Designing a minibinder against a VOC family protein from Spartinivicinus

The surface our binder covers is a set of strands and their adjoining loops on a VOC family protein from Spartinivicinus. It offers aromatic and aliphatic side chains, along with backbone available for hydrogen bonding. All structures and outcomes here are computational predictions, not measurements, so experiments might show different effects on binding.

Target sequence: MLDHIGIYVTDYMASKEFYKTILAPLGYKVVAEVQGWVAIGDNKPRLWLMGGAKTIPAVQLAFQLNNRQLVDQCYQLAMANGGFSQAEPGKRLIYEQTYYGAFVEDLDQHIIKFICK

Starting binder, 92 residues: SSRSLEIFKRSFENISKDPDVKAEAEVYEHRLPSGRLVYVFTIHMTFKGEDYYFAHVGTEEDFIGPVYSGDSRDEAIDLAVENAERYFKENQ

In silico complex, binder last:
């Protein structure tokens, strides 16, 4: 589950639009915005984007989704909006658990994982 | 001059332009248990009745790891420093 964290992104406006678009299927929206910083979340901040720099190493973010259709939808939105594929939607096996997931890079090579059980 | 410090100062100046923001920042040098000297960047921001405590770590050139938030300045700092120490131990 994603806690309240922030990441630096090099192109603030591009990343703001990217995350707004790809996380909309989760019901996430802009919940706070100040100059150069935006919080995206459901009813409270979940992810802050901060412009003008890039964090190292690349951050990995995981979003638990309710079903496979949402995983596919978020992946497709990422591909259509400048993301790069790390793993296409599909079944994955970890420690005898089956889950369904897709992994993408954002515009700064941060890794975004969309998963459902 | 430090690239990370200049970027942080600019970022702080930008958020401080918002009339709904009350913010203060503190940056200090910290020696990690591994012996590495880093900057710890902190912000306390009040925005629309909510308090936010942010902390993250950097070298002179780079920000290391995500920006952590906590229920207090010290909690955010502890999270950021712990992550940075882990990073440098693993990437020596």
């Amino acid at each position: 589950m994603l806690d309240h964290i922030g990441i630096y992104v090099t192109d603030y406006m591009a990343s703001k639009e990217f995350y707004k678009t790809i996380l909309a299927p989760l019901g996430y929206k802009v919940v706070a915005e100040v100059q150069g910083w935006v919080a995206i979340g459901d009813n409270k901040p979940r992810l802050w984007l901060m412009g003008g720099a890039k964090t190292i190493p690349a951050v990995q973010l995981a979003f638990q989704l309710n079903n496979r259709q949402l995983v596919d939808q978020c992946y497709q939105l990422a591909m259509a909006n400048g993301g790069f594929s790390q793993a296409e939607p599909g079944k994955r096996l970890i420690y005898e658990q089956t889950y369904y997931g897709a992994f993408v890079e954002d515009l700064d090579q941060h890794i975004i994982k969309f998963i459902c059980k | 001059s430090s690239r990370s410090l200049e970027i942080f100062k600019r970022s702080f100046e930008n958020i401080s332009k918002d009339p709904d923001v009350k913010a203060e920042a503190e940056v200090y040098e910290h020696r990690l248990p591994s012996g590495r000297l880093v900057y710890v960047f902190t912000i306390h921001m009040t925005f629309k009745g909510e308090d936010y405590y942010f902390a993250h770590v950097g070298t002179e050139e780079d920000f290391i790891g995500p920006v952590y938030s906590g229920d207090s300045r010290d909690e955010a700092i502890d999270l950021a420093v712990e992550n940075a120490e882990r990073y440098f131990k693993e990437n020596q």

At the start, the binder's first helix and its second and third strands cover the target's Val34, Trp37, Trp48 and Met50. Val67, in the binder's fourth strand, pairs backbone to backbone with the target's Gly6. We compare each mutant with the best design so far.

We begin with D62Q/S69A. The binder's loop residue Asp62 touches the target's Ile56, and Ser69, in the fourth strand, hydrogen-bonds to the backbone of the target's His4. The mutant ranks better, and we carry both substitutions forward. Gln62 and Ala69 keep the same neighbors, although the serine's hydrogen bond goes, as does one from the binder's His56 to the target's Tyr8. Those bonds seem dispensable, but the contacts don't explain the gain.

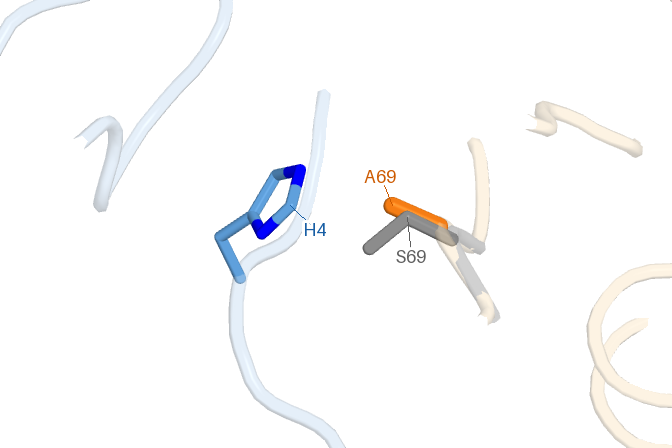
S69A beside the target's His4, with the old side chain gray, the new one orange and target residues blue. Each close-up shows one of several predicted models, with close polar atoms joined by dashes; some don't hold up in repeat predictions, and the text doesn't count them.

Next comes K17L/F54I. Lys17, in the first helix, grazes the target's Gln35, while Phe54, in the third strand, lies against the target's Trp37, Trp48 and Met50. The pair is predicted to be very damaging, and the model cannot place the binder reliably. Isoleucine may be unable to fill the space of a flat ring, though Leu17 could also contribute.

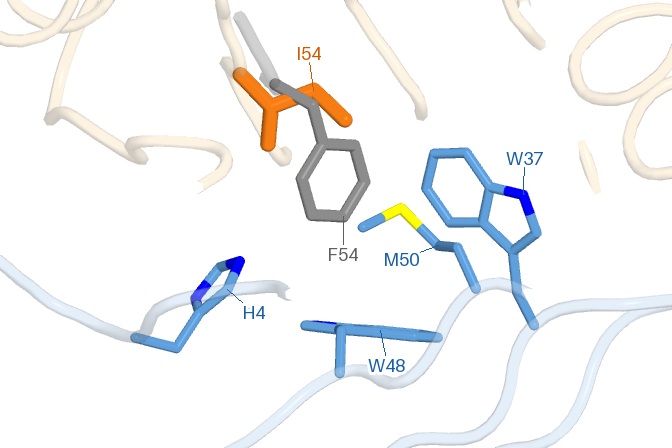
F54I with the target's His4, Trp37, Trp48 and Met50.

In I15L/Y87Q, we change a first-helix isoleucine resting on the target's Val34 and Trp37, and a second-helix tyrosine resting on the target's Pro57. The calculation strongly disfavors it. Leu15 keeps both partners, but Gln87 hardly reaches the proline, and the binder's Ile64 and Gly65 let go of the target's Ile56. Losing the ring may loosen this edge, or leucine may fit differently.

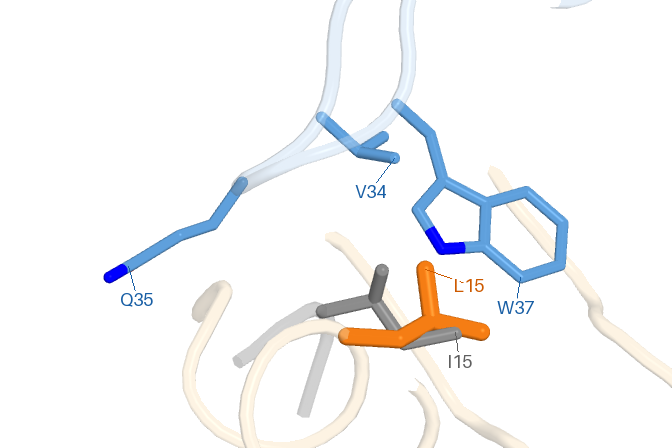
I15L with the target's Val34, Gln35 and Trp37.

Now consider M45I/F63M. Met45, in the second strand, meets the target's Trp48, and the loop residue Phe63 meets the target's Tyr8 and Ala53. This mutant ranks far worse. Ile45 touches Trp37 instead of Trp48, and Met63 loses Ala53. Both replacements are hydrophobic, so reach and shape probably matter here.

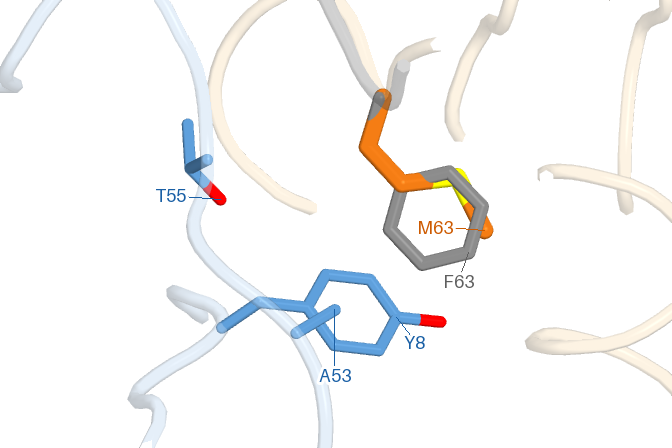
F63M with the target's Tyr8, Ala53 and Thr55.

K17Y/Y87V alters the lysine near the target's Gln35 and the tyrosine on the target's Pro57. It is predicted to be harmful. Tyr17 still only brushes the glutamine, and Val87 retains the proline contact. The contacts give no clear cause, though valine offers less surface than a ring.

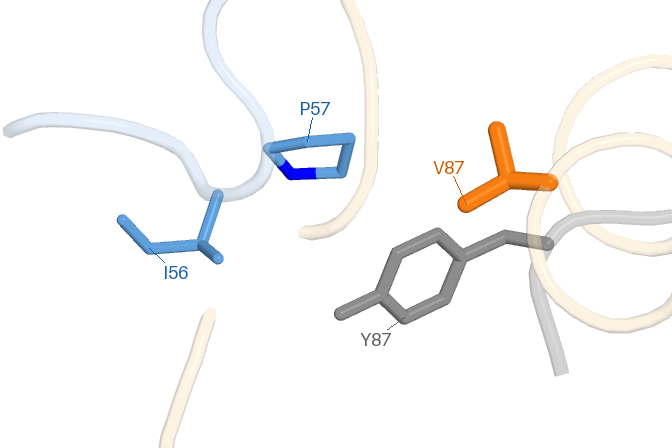
Y87V with the target's Ile56 and Pro57.

I7N/K17Y combines that same substitution of Lys17 with one at Ile7, which sits in the first helix against the target's Ala53. The result ranks far worse, with no dependable model of the complex. Since the previous mutant could still be placed with Tyr17, suspicion falls on the polar asparagine replacing a hydrophobic contact.

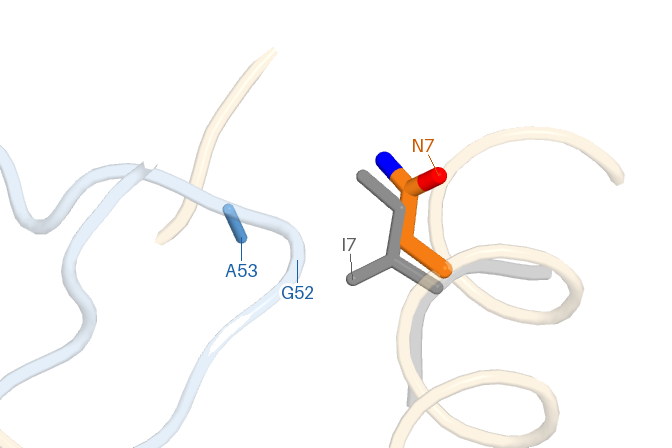
I7N with the target's Gly52 and Ala53.

With F63Y/A69S, we revisit the ring on the target's Tyr8 and Ala53, and the alanine on the target's His4. The calculation disfavors the pair. Tyr63 adds a contact with the target's Thr55, and Ser69 restores its hydrogen bond. Perhaps the tyrosine's hydroxyl gives up more favorable interactions with water than it recovers, though the serine may also play a part.

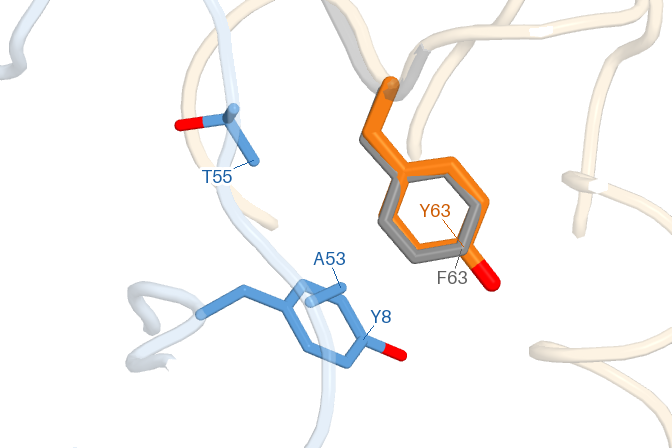
F63Y with the target's Tyr8, Ala53 and Thr55.

A69T/L79I replaces that alanine on His4 again, along with Leu79, a second-helix residue skimming the target's Leu2. This is predicted to be harmless but no improvement, so we keep neither. Thr69 hydrogen-bonds to the His4 backbone, and Ile79 has no lasting target contact. Position 69 appears to accept a hydroxyl without needing one.

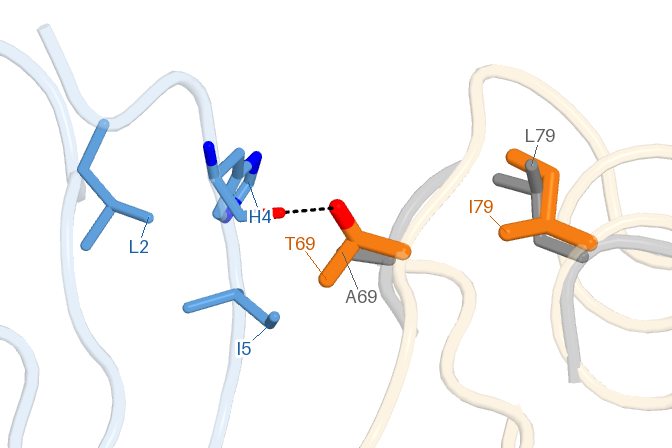
A69T/L79I with the target's Leu2, His4 and Ile5.

Y52F/F54Y moves a hydroxyl along the third strand, where Tyr52 touches the target's Trp48 and Phe54 touches both tryptophans and Met50. The mutant ranks worse. Phe52 shifts to the target's His4 and Pro45, while Tyr54 hydrogen-bonds to His4 and Trp48 but loses Met50. The new bonds may not repay the disturbed packing.

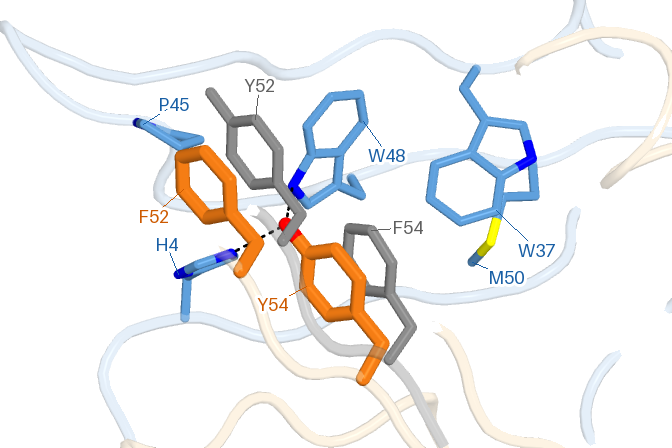
Y52F/F54Y with the target's His4, Trp37, Pro45, Trp48 and Met50.

F54Y/Y68F changes the same phenylalanine together with Tyr68, a fourth-strand residue touching the target's Leu2. This too is disfavored by the calculation. Phe68 makes no consistent contact, and Tyr54 again gains its hydrogen bonds and loses Met50. The repetition suggests that this site prefers a plain phenyl ring, although F54Y is never tested alone.

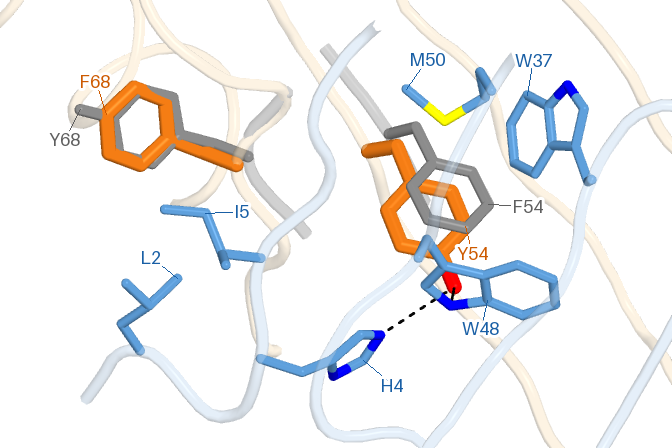
F54Y/Y68F with the target's Leu2, His4, Ile5, Trp37, Trp48 and Met50.

Take I64F/E75M. The loop residue Ile64 lies against the target's Ile56, and Glu75, in the second helix, has no regular partner on the target. The pair is predicted to be tolerated, ranking about level, and is not kept. Phe64 moves to the target's Pro57, and Met75 reaches the target's Met1. These seemingly peripheral contacts bring no net benefit.

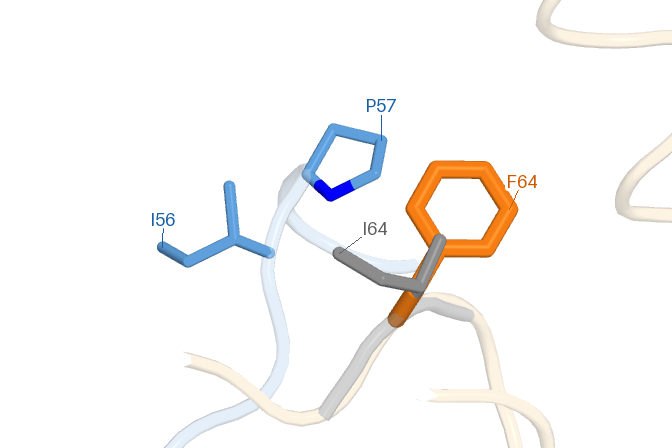
I64F with the target's Ile56 and Pro57.

F54I/P66I replaces the ring on the target's tryptophans and a loop proline that touches the target's Ile5 and Val59. The calculation heavily disfavors it and finds no trustworthy binding position. Both mutants containing Ile54 behave this way, which points to the lost ring, though removing proline could also unsettle the loop.

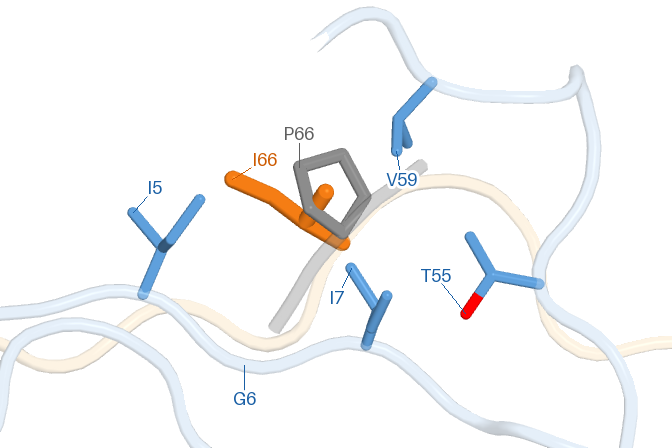
P66I with the target's Ile5, Gly6, Ile7, Thr55 and Val59.

In S4P/F47H, Ser4 lies early in the first helix without a stable target contact, and Phe47, in the second strand, touches the target's Ala32 and Val34. The mutant is predicted to be advantageous and becomes the best design so far. Pro4 stays clear of the target, and His47 keeps only Val34. Elsewhere, the binder's Ile7 and Ser11 reach the target's Tyr8, and its Asp18 hydrogen-bonds to the backbone of the target's Gln35, while the binder's Gln62 and Phe63 lose some contacts. Proline often suits a helix's first turn and may help seat this one, but we cannot separate the two substitutions.

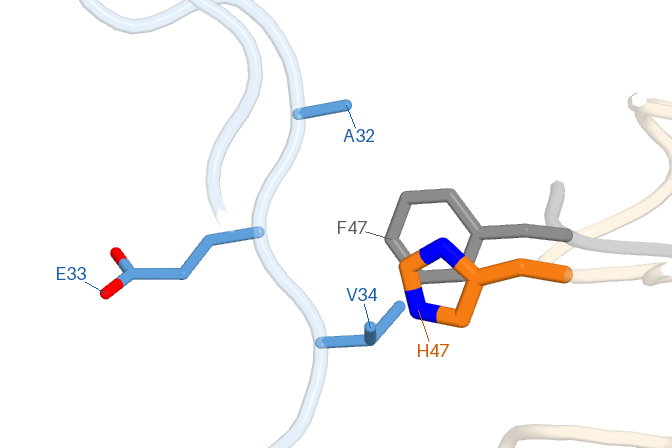
F47H with the target's Ala32, Glu33 and Val34.

From that design we make R3E/F12Y. Neither Arg3, just before the first helix, nor Phe12, within it, keeps in touch with the target. The prediction is that this is very harmful. The replacements make no stable contacts either, so any effect may run through charge or the binder's own fold.

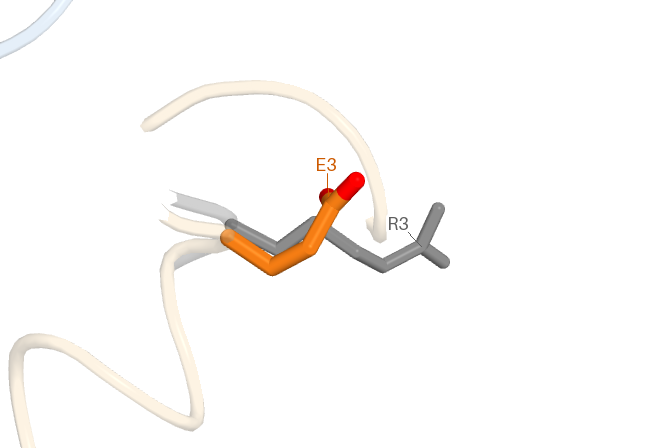
R3E, with no target residue near enough to draw.

R3E/E61K reverses the charges of two loop residues, both without regular target contacts. It ranks worse. Glu3 and Lys61 likewise find no partners, leaving the result unexplained. The milder drop hints that Tyr12 contributed to the previous one.

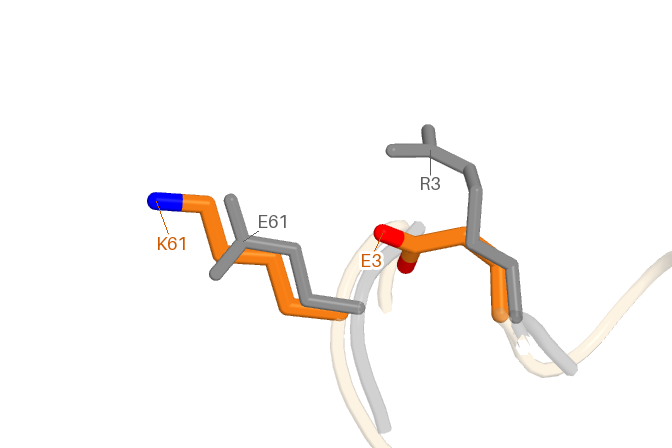
R3E/E61K, with no target residue close enough to show.

K9R/E61K pairs the substitution at Glu61 with one at Lys9, a first-helix residue also lacking a target partner. The calculation disfavors this combination. Arg9 gains nothing, and Lys61 just grazes the target's Ile56. The shared charge reversal at position 61 is a possible cause, but the contacts don't settle it.

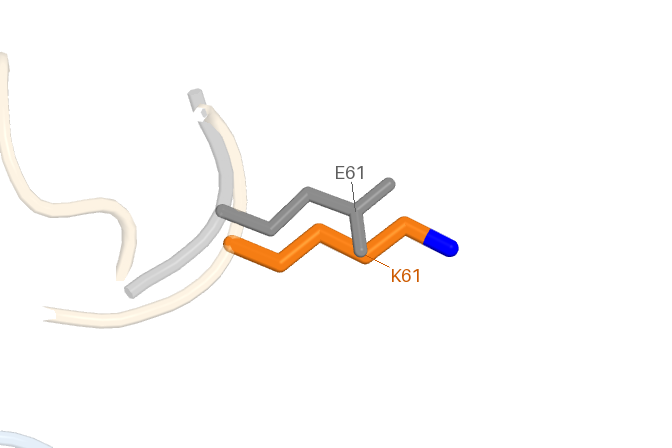
E61K, with no target residue within drawing range.

I15V/Y68H changes the isoleucine on the target's Val34 and Trp37, and the tyrosine now resting on the target's Ile5. It is predicted to be severely damaging. Val15 keeps both partners with a smaller side chain, while His68 only skims the target's His4 and Ile5. Thinner hydrophobic packing at either site could be responsible.

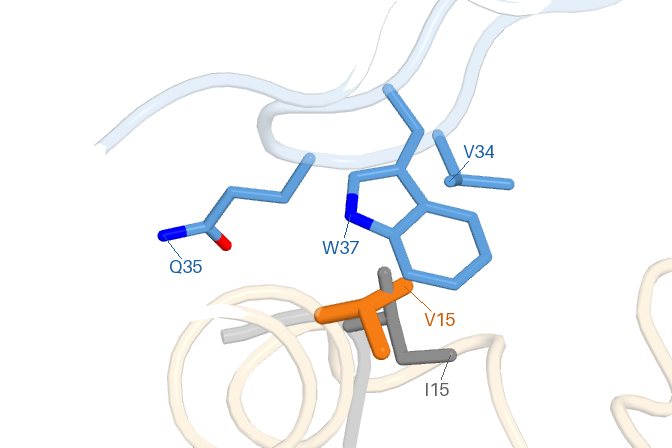
I15V with the target's Val34, Gln35 and Trp37.

The best design overall carries S4P/F47H/D62Q/S69A. It ranks far better than the start, and its interface is modelled with confidence.

Final sequence: SSRPLEIFKRSFENISKDPDVKAEAEVYEHRLPSGRLVYVFTIHMTHKGEDYYFAHVGTEEQFIGPVYAGDSRDEAIDLAVENAERYFKENQ

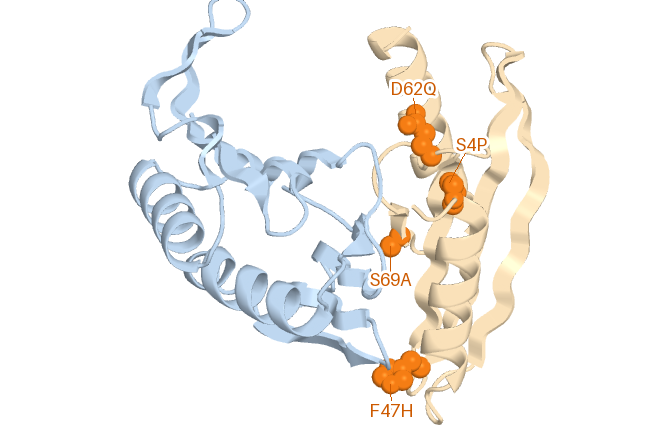
The final complex, with the target pale blue, the binder pale orange and side chains that differ from the start as orange spheres.

So what does this target want? The predictions favor hydrophobic cover for its Val34, Trp37, Trp48 and Met50, supplied by the binder's Phe54, Ile15 and Met45. Around that patch, they favor the binder's Ile7 and Phe63 against the target's Tyr8, and tyrosines at binder positions 68 and 87. Backbone hydrogen bonds from the binder's Val67 and Ala69 to the target's Gly6 and His4 secure the fourth strand in the final model. The favored design also has proline at 4, histidine at 47 and glutamine at 62.

The predictions argue against swapping interface rings for aliphatic or smaller polar side chains, with position 47 the exception. They also discourage reshaping Ile15, making position 7 polar, adding hydroxyls at 54 or 63, and reversing charges at 3 or 61. Because every substitution comes with a partner, these preferences remain inferences, and the one at Phe54 has the most support.